# Substitutions in a helical minibinder against a DUF86 domain-containing protein

The target was a DUF86 domain-containing protein, possibly just one domain of it. The site was a helical surface mixing aliphatic, aromatic and charged side chains.

Target sequence: MPRSDSERLEDALAAAQAAVSFAGALTLDELRADHLTLAALKYELLVLGEAVGGLSDSVRQSAPDLPWSQLRGLRNVVTHEYFRVSPSILHQVVTVDLPALIPRLDVLLDERQRYA

Starting binder, 64 residues: SALKAYLNSPEYDAIIEDVKDKMYPIIRILEAHPEGDNPELIARLFALAHTLRTLLTARKKANQ

Predicted complex (target, then binder):
């Protein structure tokens, strides 16, 4: 049974929140040394990318300023280029990019649930 | 509750540690071959990561 836009937004939000929870308070040096947390973080980015990749055009068009193609690309990066994504890039994603994304996903999910 | 007590028990901790123990050898193999394309091994690692996430999420919910 295919997932709805609302369910996919919930998946994306949960994955982004989990990534920040795992690693958002770590320094770069701490993250670089924590191979288990790095693996868990990459898995959450896979989940985020897959959820975003399944969203309808209507959701993406309602927030055209979000980096949808970069978000969809996360799946391929973490699966085919597992070690090409440096810990410093992952640290920036979890400390800067995802915290900025999370409130935007909250708004989209709220709008979808209010008008669905 | 009995569920909360179990999810915080040494028996549940042992399940979590078993999952981690299975993840580390895969991580070591991937680290030893960073230029290799091994999608089956990455899929196995991510299946374990999913299991770990599920176990930790259940405990977190029970402790809220």
């Amino acid at each position: 049974m295919p997932r709805s836009d609302s369910e996919r937004l919930e998946d994306a939000l949960a994955a982004a929140q989990a990534a920040v929870s795992f690693a958002g308070a770590l320094t770069l040096d701490e993250l670089r040394a924590d191979h288990l947390t790095l693996a868990a973080l990459k898995y959450e980015l896979l989940v985020l990318g897959e959820a975003v990749g399944g969203l309808s055009d209507s959701v993406r068009q309602s927030a055209p300023d979000l980096p949808w193609s970069q978000l969809r690309g996360l799946r391929n990066v973490v699966t085919h280029e597992y070690f090409r994504v440096s810990p410093s890039i992952l640290h920036q994603v979890v400390t800067v990019d995802l915290p900025a994304l999370i409130p935007r996903l909250d708004v989209l999910l709220d709008e979808r649930q209010r008008y669905a | 509750s009995a569920l909360k007590a179990y999810l915080n028990s040494p028996e549940y901790d042992a399940i979590i540690e078993d999952v981690k123990d299975k993840m580390y050898p895969i991580i070591r193999i991937l680290e030893a071959h960073p230029e290799g394309d091994n999608p089956e091994l990455i899929a196995r690692l991510f299946a374990l990561a999913h299991t770990l996430r599920t176990l930790l999420t259940a405990r977190k919910k029970a402790n809220q």

Binder helix 2 lay against target H35, L36, A39 and F83. Binder helix 3 set F46 among target K42, Y43, L46, V78, T79 and Y82, while its H50 hydrogen-bonded to target Y43 and its R53 formed a salt bridge with target E44.

Every structure, gain, loss and tie here was computed, not measured. Each variant was built on and compared with the best design so far, the incumbent.

## Variant 1: Y24L+L30Q+I42L

On binder helix 2, Y24 touched target L36 and L30 touched target F83, while I42 on helix 3 met target T79 and Y82. With these substitutions included, the binder was predicted to underperform the starting design, which stayed the incumbent.

No reliable pose emerged. Polar glutamine may have suited the ring of target F83 poorly, but the three effects could not be separated.

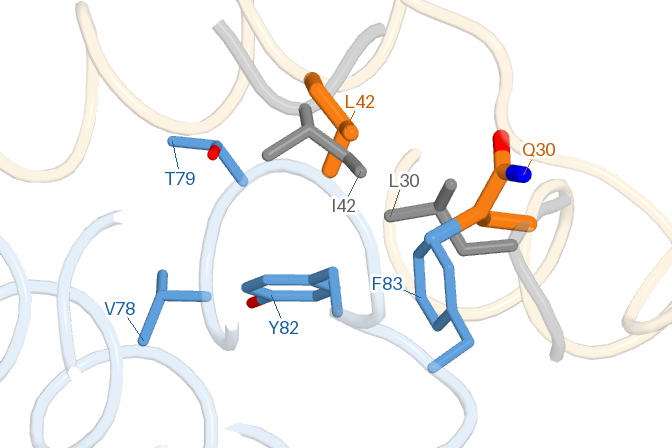
I42L and L30Q near target V78, T79, Y82 and F83, with old side chains gray, new ones orange and target residues blue. Here and below, any dashes link polar atoms that lie close in one sampled model; the text counts only contacts that most of the models share.

## Variant 2: E31M

Binder E31, on helix 2, hydrogen-bonded to target H35 and rested against both H35 and F83. The E31M variant bound the target far better, according to the prediction, and became the incumbent.

Methionine gave up the hydrogen bond but kept both neighbors. Elsewhere, binder L56 gained contact with target F22, and binder F46 lost target V78. A flexible nonpolar chain probably suited the two rings better than a carboxylate, which is costly to remove from water.

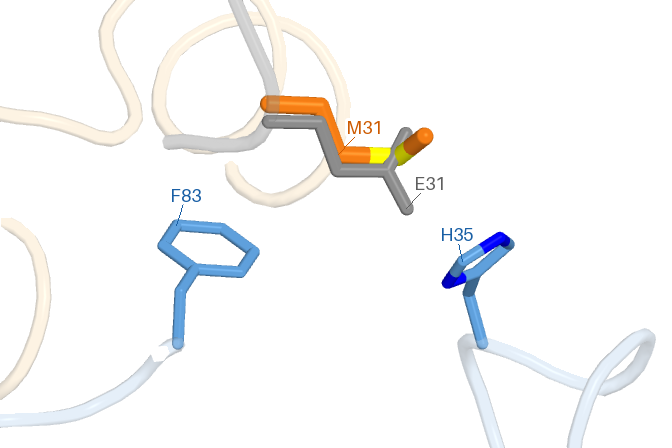
E31M beside target H35 and F83.

## Variant 3: M31G

The newly installed binder M31 lay against target H35 and F83. M31G, applied to this design, yielded a looser predicted binder, so methionine stayed.

Glycine only grazed target F83, although binder F46 regained target V78. The loss suggested that side-chain packing mattered here, and glycine may also have weakened the helix.

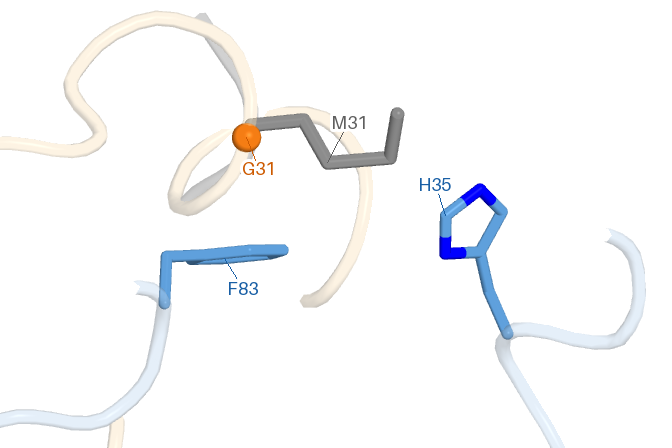
M31G beside target H35 and F83.

## Variant 4: Y24R

Binder Y24, on helix 2, leaned on target L36. With Y24R included, the binder was expected to track the incumbent closely, and the substitution was not kept.

Arginine also contacted target L36. Its aliphatic stem presumably stood in for the tyrosine ring.

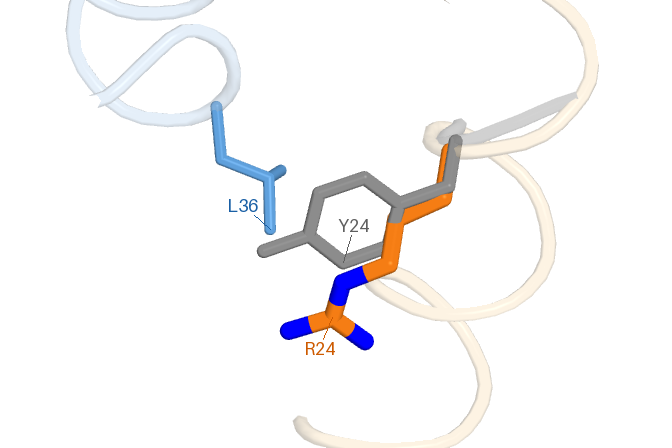
Y24R next to target L36.

## Variant 5: L7V

Binder L7 sat on helix 1, without persistent target contact. The L7V variant bound about equally in the prediction, leaving the incumbent in place.

Valine did not engage the target either, which probably explained why a smaller side chain mattered so little.

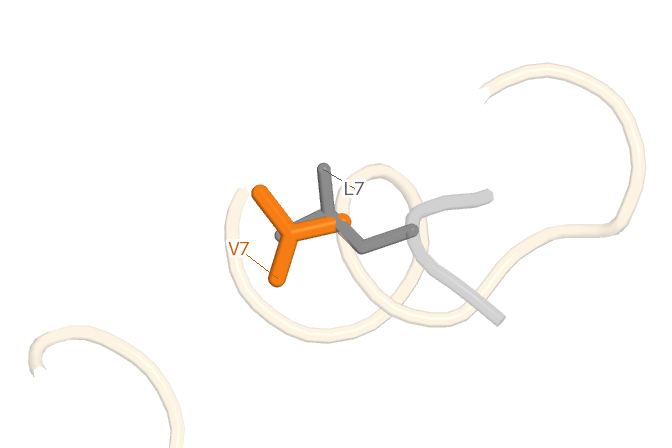
L7V, with no target residue near enough to draw.

## Variant 6: A58M+K60E

On binder helix 3, A58 had no lasting target contact and K60 just brushed target S21. Together, the substitutions yielded a binder computed to be equivalent to the incumbent, and they were dropped.

Binder M58 found no steady partner, and E60 still only brushed target S21. Both positions seemed too peripheral for added bulk or reversed charge to register.

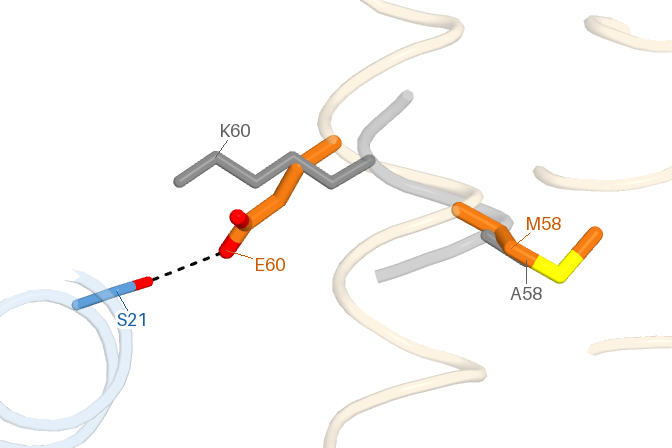
K60E and A58M, shown with target S21.

## Variant 7: L30E+L45R+R53K

Binder L30 touched target F83. On helix 3, binder L45 met target A39 and Y82, and binder R53 paired with target E44. Carrying all three substitutions, the binder was predicted to fall far below the incumbent.

It could not be placed with confidence. Charges at two nonpolar contacts were a plausible cause, though lysine might also have reproduced the arginine salt bridge poorly.

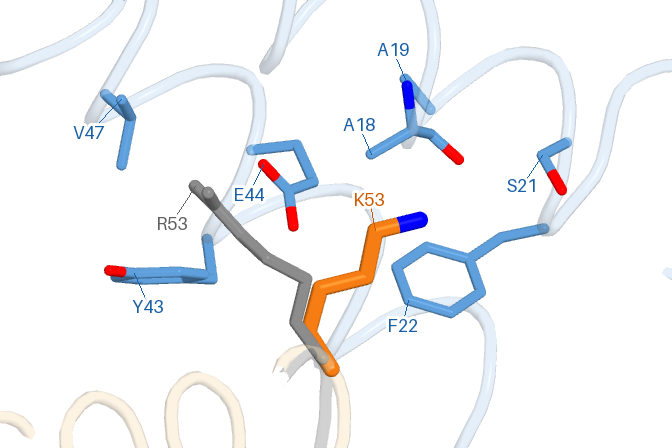
R53K, with the variant overlaid on the earlier pose, near target A18, F22, Y43, E44 and V47.

## Variant 8: I27L+P34Y

Binder I27, on helix 2, contacted target H35, and P34 in the following loop contacted target F83. The I27L+P34Y variant was modelled as binding far worse and was discarded.

There was no dependable pose to inspect. Tyrosine may have disturbed a loop shaped by proline, or leucine's different branching may have fitted badly.

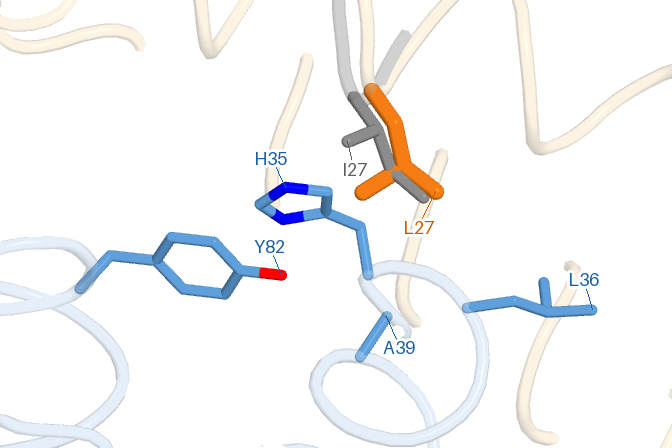
I27L among target H35, L36, A39 and Y82.

## Variant 9: F46R+R53L

On helix 3, binder F46 nestled among target K42, Y43, L46 and Y82, while binder R53 bridged to target E44. F46R+R53L yielded a far looser predicted binder, and the incumbent stood.

The binding geometry became uncertain. The pair replaced an aromatic ring with a positive charge near target K42 and removed the salt-bridge partner of target E44. Either could have been costly.

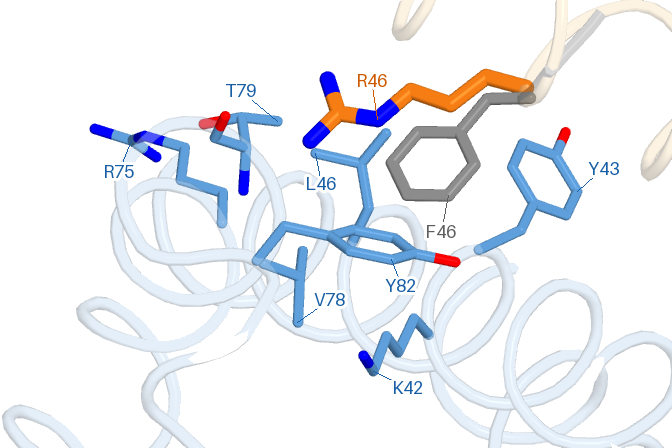
F46R, with the variant overlaid on the earlier pose, near target K42, Y43, L46, R75 and Y82.

## Variant 10: Y24L+I42L+A49P

Binder Y24 touched target L36, binder I42 lightly met target T79 and Y82, and binder A49 on helix 3 sat against target Y43. With this trio included, the binder was expected to underperform the incumbent by a wide margin.

No trustworthy complex resulted. Proline was the chemical suspect because it lacks the backbone hydrogen that a helix uses for bonding, but this variant did not isolate it.

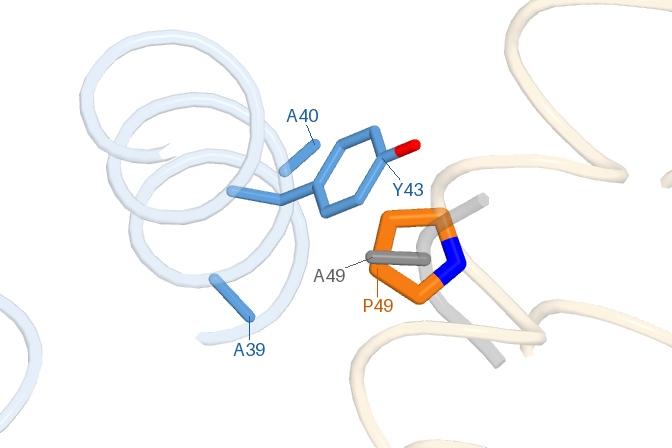
A49P near target A39, A40 and Y43.

## Variant 11: L30K

Binder L30, late in helix 2, rested on target F83. The L30K variant bound far worse in the prediction, so leucine stayed.

This substitution alone left the binder without a convincing pose. Together with the glutamine and glutamate variants, it suggested that target F83 needed a nonpolar partner here.

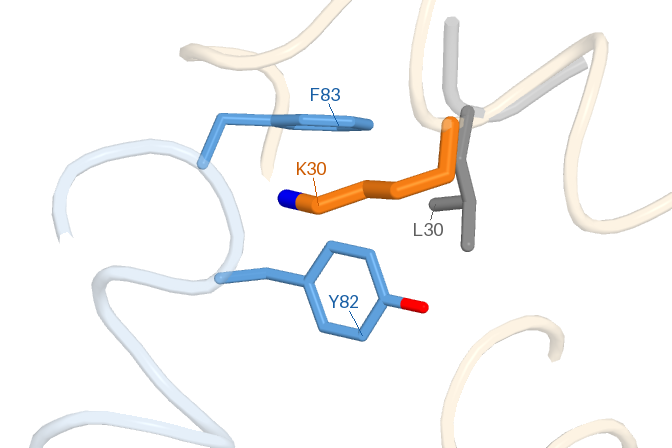
L30K, with the variant overlaid on the earlier pose, beside target Y82 and F83.

## Variant 12: L45M

Binder L45, on helix 3, fitted against target A39 and Y82. L45M, applied to the incumbent, yielded a binder computed to be far looser and was not retained.

Methionine kept both partners, and binder I27 gained target L36, so the contacts did not explain the drop. Possibly the longer side chain was awkward in this space.

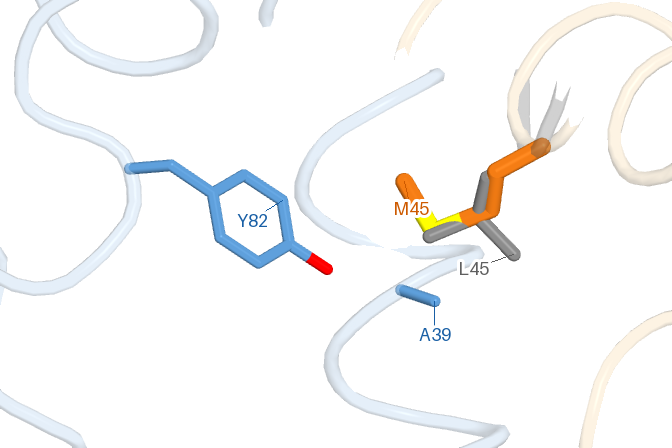
L45M beside target A39 and Y82.

## Variant 13: I15K+P39S

Neither binder I15, on helix 2, nor binder P39, on helix 3, touched the target consistently. With both substitutions included, the binder was predicted to outbind the incumbent, and it took over.

The new residues made no steady target contacts either, so the interface offered no explanation. An effect on the binder's own fold was conceivable, but neither substitution could be credited alone.

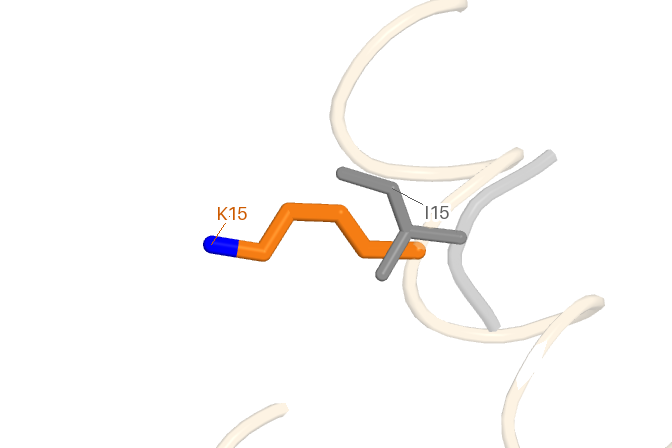
I15K, with no target residue near enough to draw.

## Variant 14: A49P

Binder A49 sat in the middle of helix 3, against target Y43. The A49P variant was modelled as binding far worse than the new incumbent and was rejected.

Proline alone was enough to leave the pose unresolved. It probably distorted the helix that presented binder F46, H50 and R53 to the target.

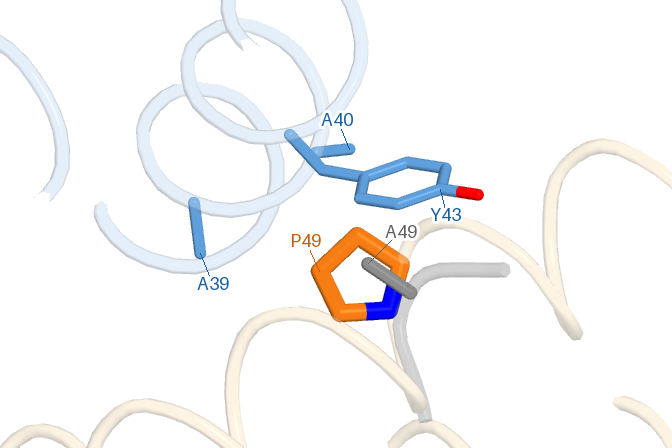
A49P, with the variant overlaid on the earlier pose, near target A39, A40 and Y43.

## Variant 15: Y24R

Binder Y24 still touched target L36 in the incumbent carrying I15K+P39S. Y24R, applied to this background, yielded a binder of about the same predicted strength, and the incumbent remained.

Arginine again preserved the contact with target L36, suggesting that it did not require an aromatic ring.

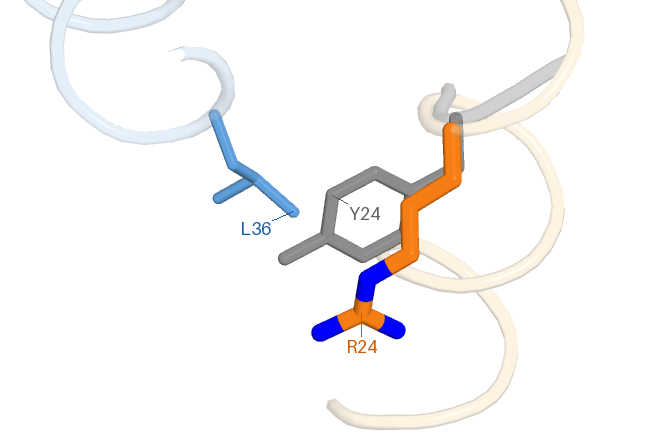
Y24R alongside target L36.

## Variant 16: Y24R+P25A+L45V

Binder Y24 contacted target L36, its helix 2 neighbor P25 had no regular target partner, and binder L45 contacted target A39 and Y82. With these substitutions, the binder was expected to outbind the incumbent, and all three were carried forward.

Binder R24 now only skimmed target L36, and binder V45 only skimmed target A39. Meanwhile, binder I27 gained target A39 and binder R53 gained target A18. Alanine may have regularized helix 2, or the smaller valine may have let the helices settle closer. Y24R had been neutral alone, but the individual contributions here remained unknown.

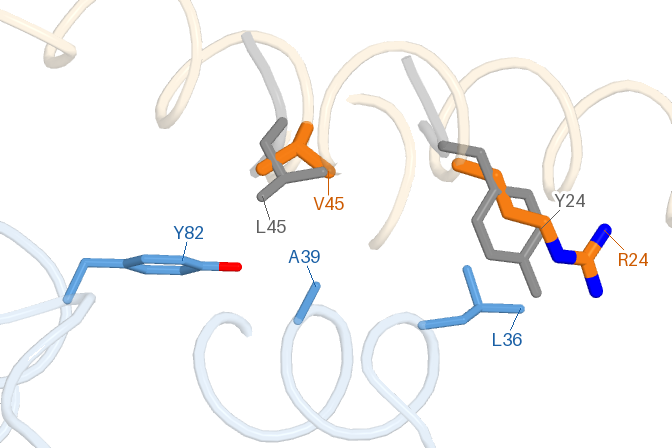
L45V and Y24R with target L36, A39 and Y82.

## Variant 17: V45F

Binder V45, on helix 3, made only glancing contact with target A39. The V45F variant bound far worse, by the prediction, so valine stayed.

No credible pose was found. The ring probably overfilled the space, consistent with the poor results of variants carrying methionine or arginine there.

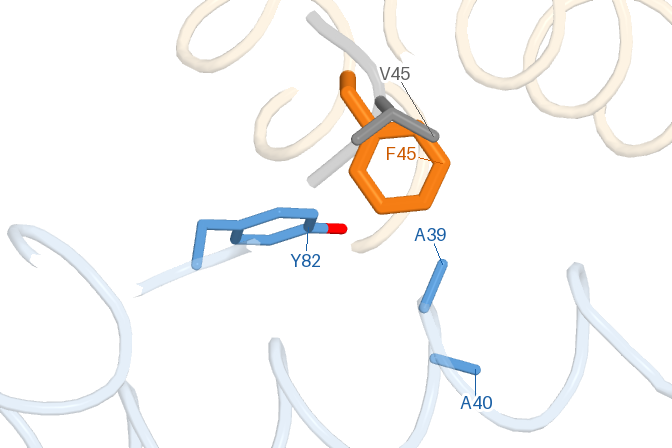
V45F near target A39, A40 and Y82.

## Variant 18: K20M+R24K

On binder helix 2, K20 lay against target L36 and R24 grazed it. K20M+R24K yielded a far looser predicted binder and was not adopted.

The binder took a different pose, with its M20 against target L36, A39 and Y43 and its K24 just reaching target Y43. Methionine may have favored a competing arrangement, though its role was not isolated. New contacts at one residue did not mean a better interface overall.

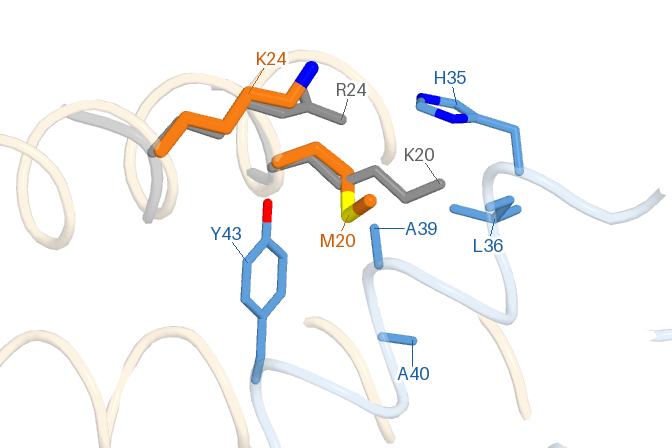
K20M and R24K, with the old binder overlaid on the new pose, near target H35, L36, A39, A40 and Y43.

## The final design and what the target wanted

The best design was variant 16, carrying I15K+Y24R+P25A+E31M+P39S+L45V. It was predicted to bind far better than the start, with a confidently modelled interface.

Final sequence: SALKAYLNSPEYDAKIEDVKDKMRAIIRILMAHPEGDNSELIARVFALAHTLRTLLTARKKANQ

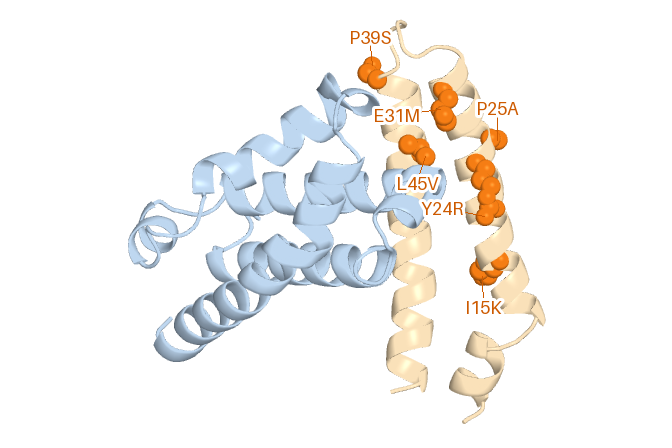
The final complex, with the target pale blue, the binder pale orange and side chains that differ from the start as orange spheres.

On binder helix 2 and the adjoining loop, the predictions favored nonpolar side chains: I27 against target H35, L36 and A39, M31 against target H35, and L30 and P34 against target F83. Single substitutions supported L30 and M31 most directly. Binder K20 and M23 covered target L36, while binder position 24 accepted tyrosine or arginine.

On helix 3, the favored design kept aromatic F46 among target K42, Y43, L46 and Y82, with small A49 and hydrogen-bonding H50 at target Y43. Binder R53 supplied a positive charge for target E44, binder I42 met target Y82, and binder L52 and L56 covered target F22. Apart from A49, these binder residues were never varied alone, so their requirements were less certain.

The predictions also favored a compact aliphatic residue, valine or leucine, at binder position 45. They argued against long or bulky side chains there, polar or charged residues at binder position 30, glutamate or glycine in place of M31, and proline in the middle of helix 3.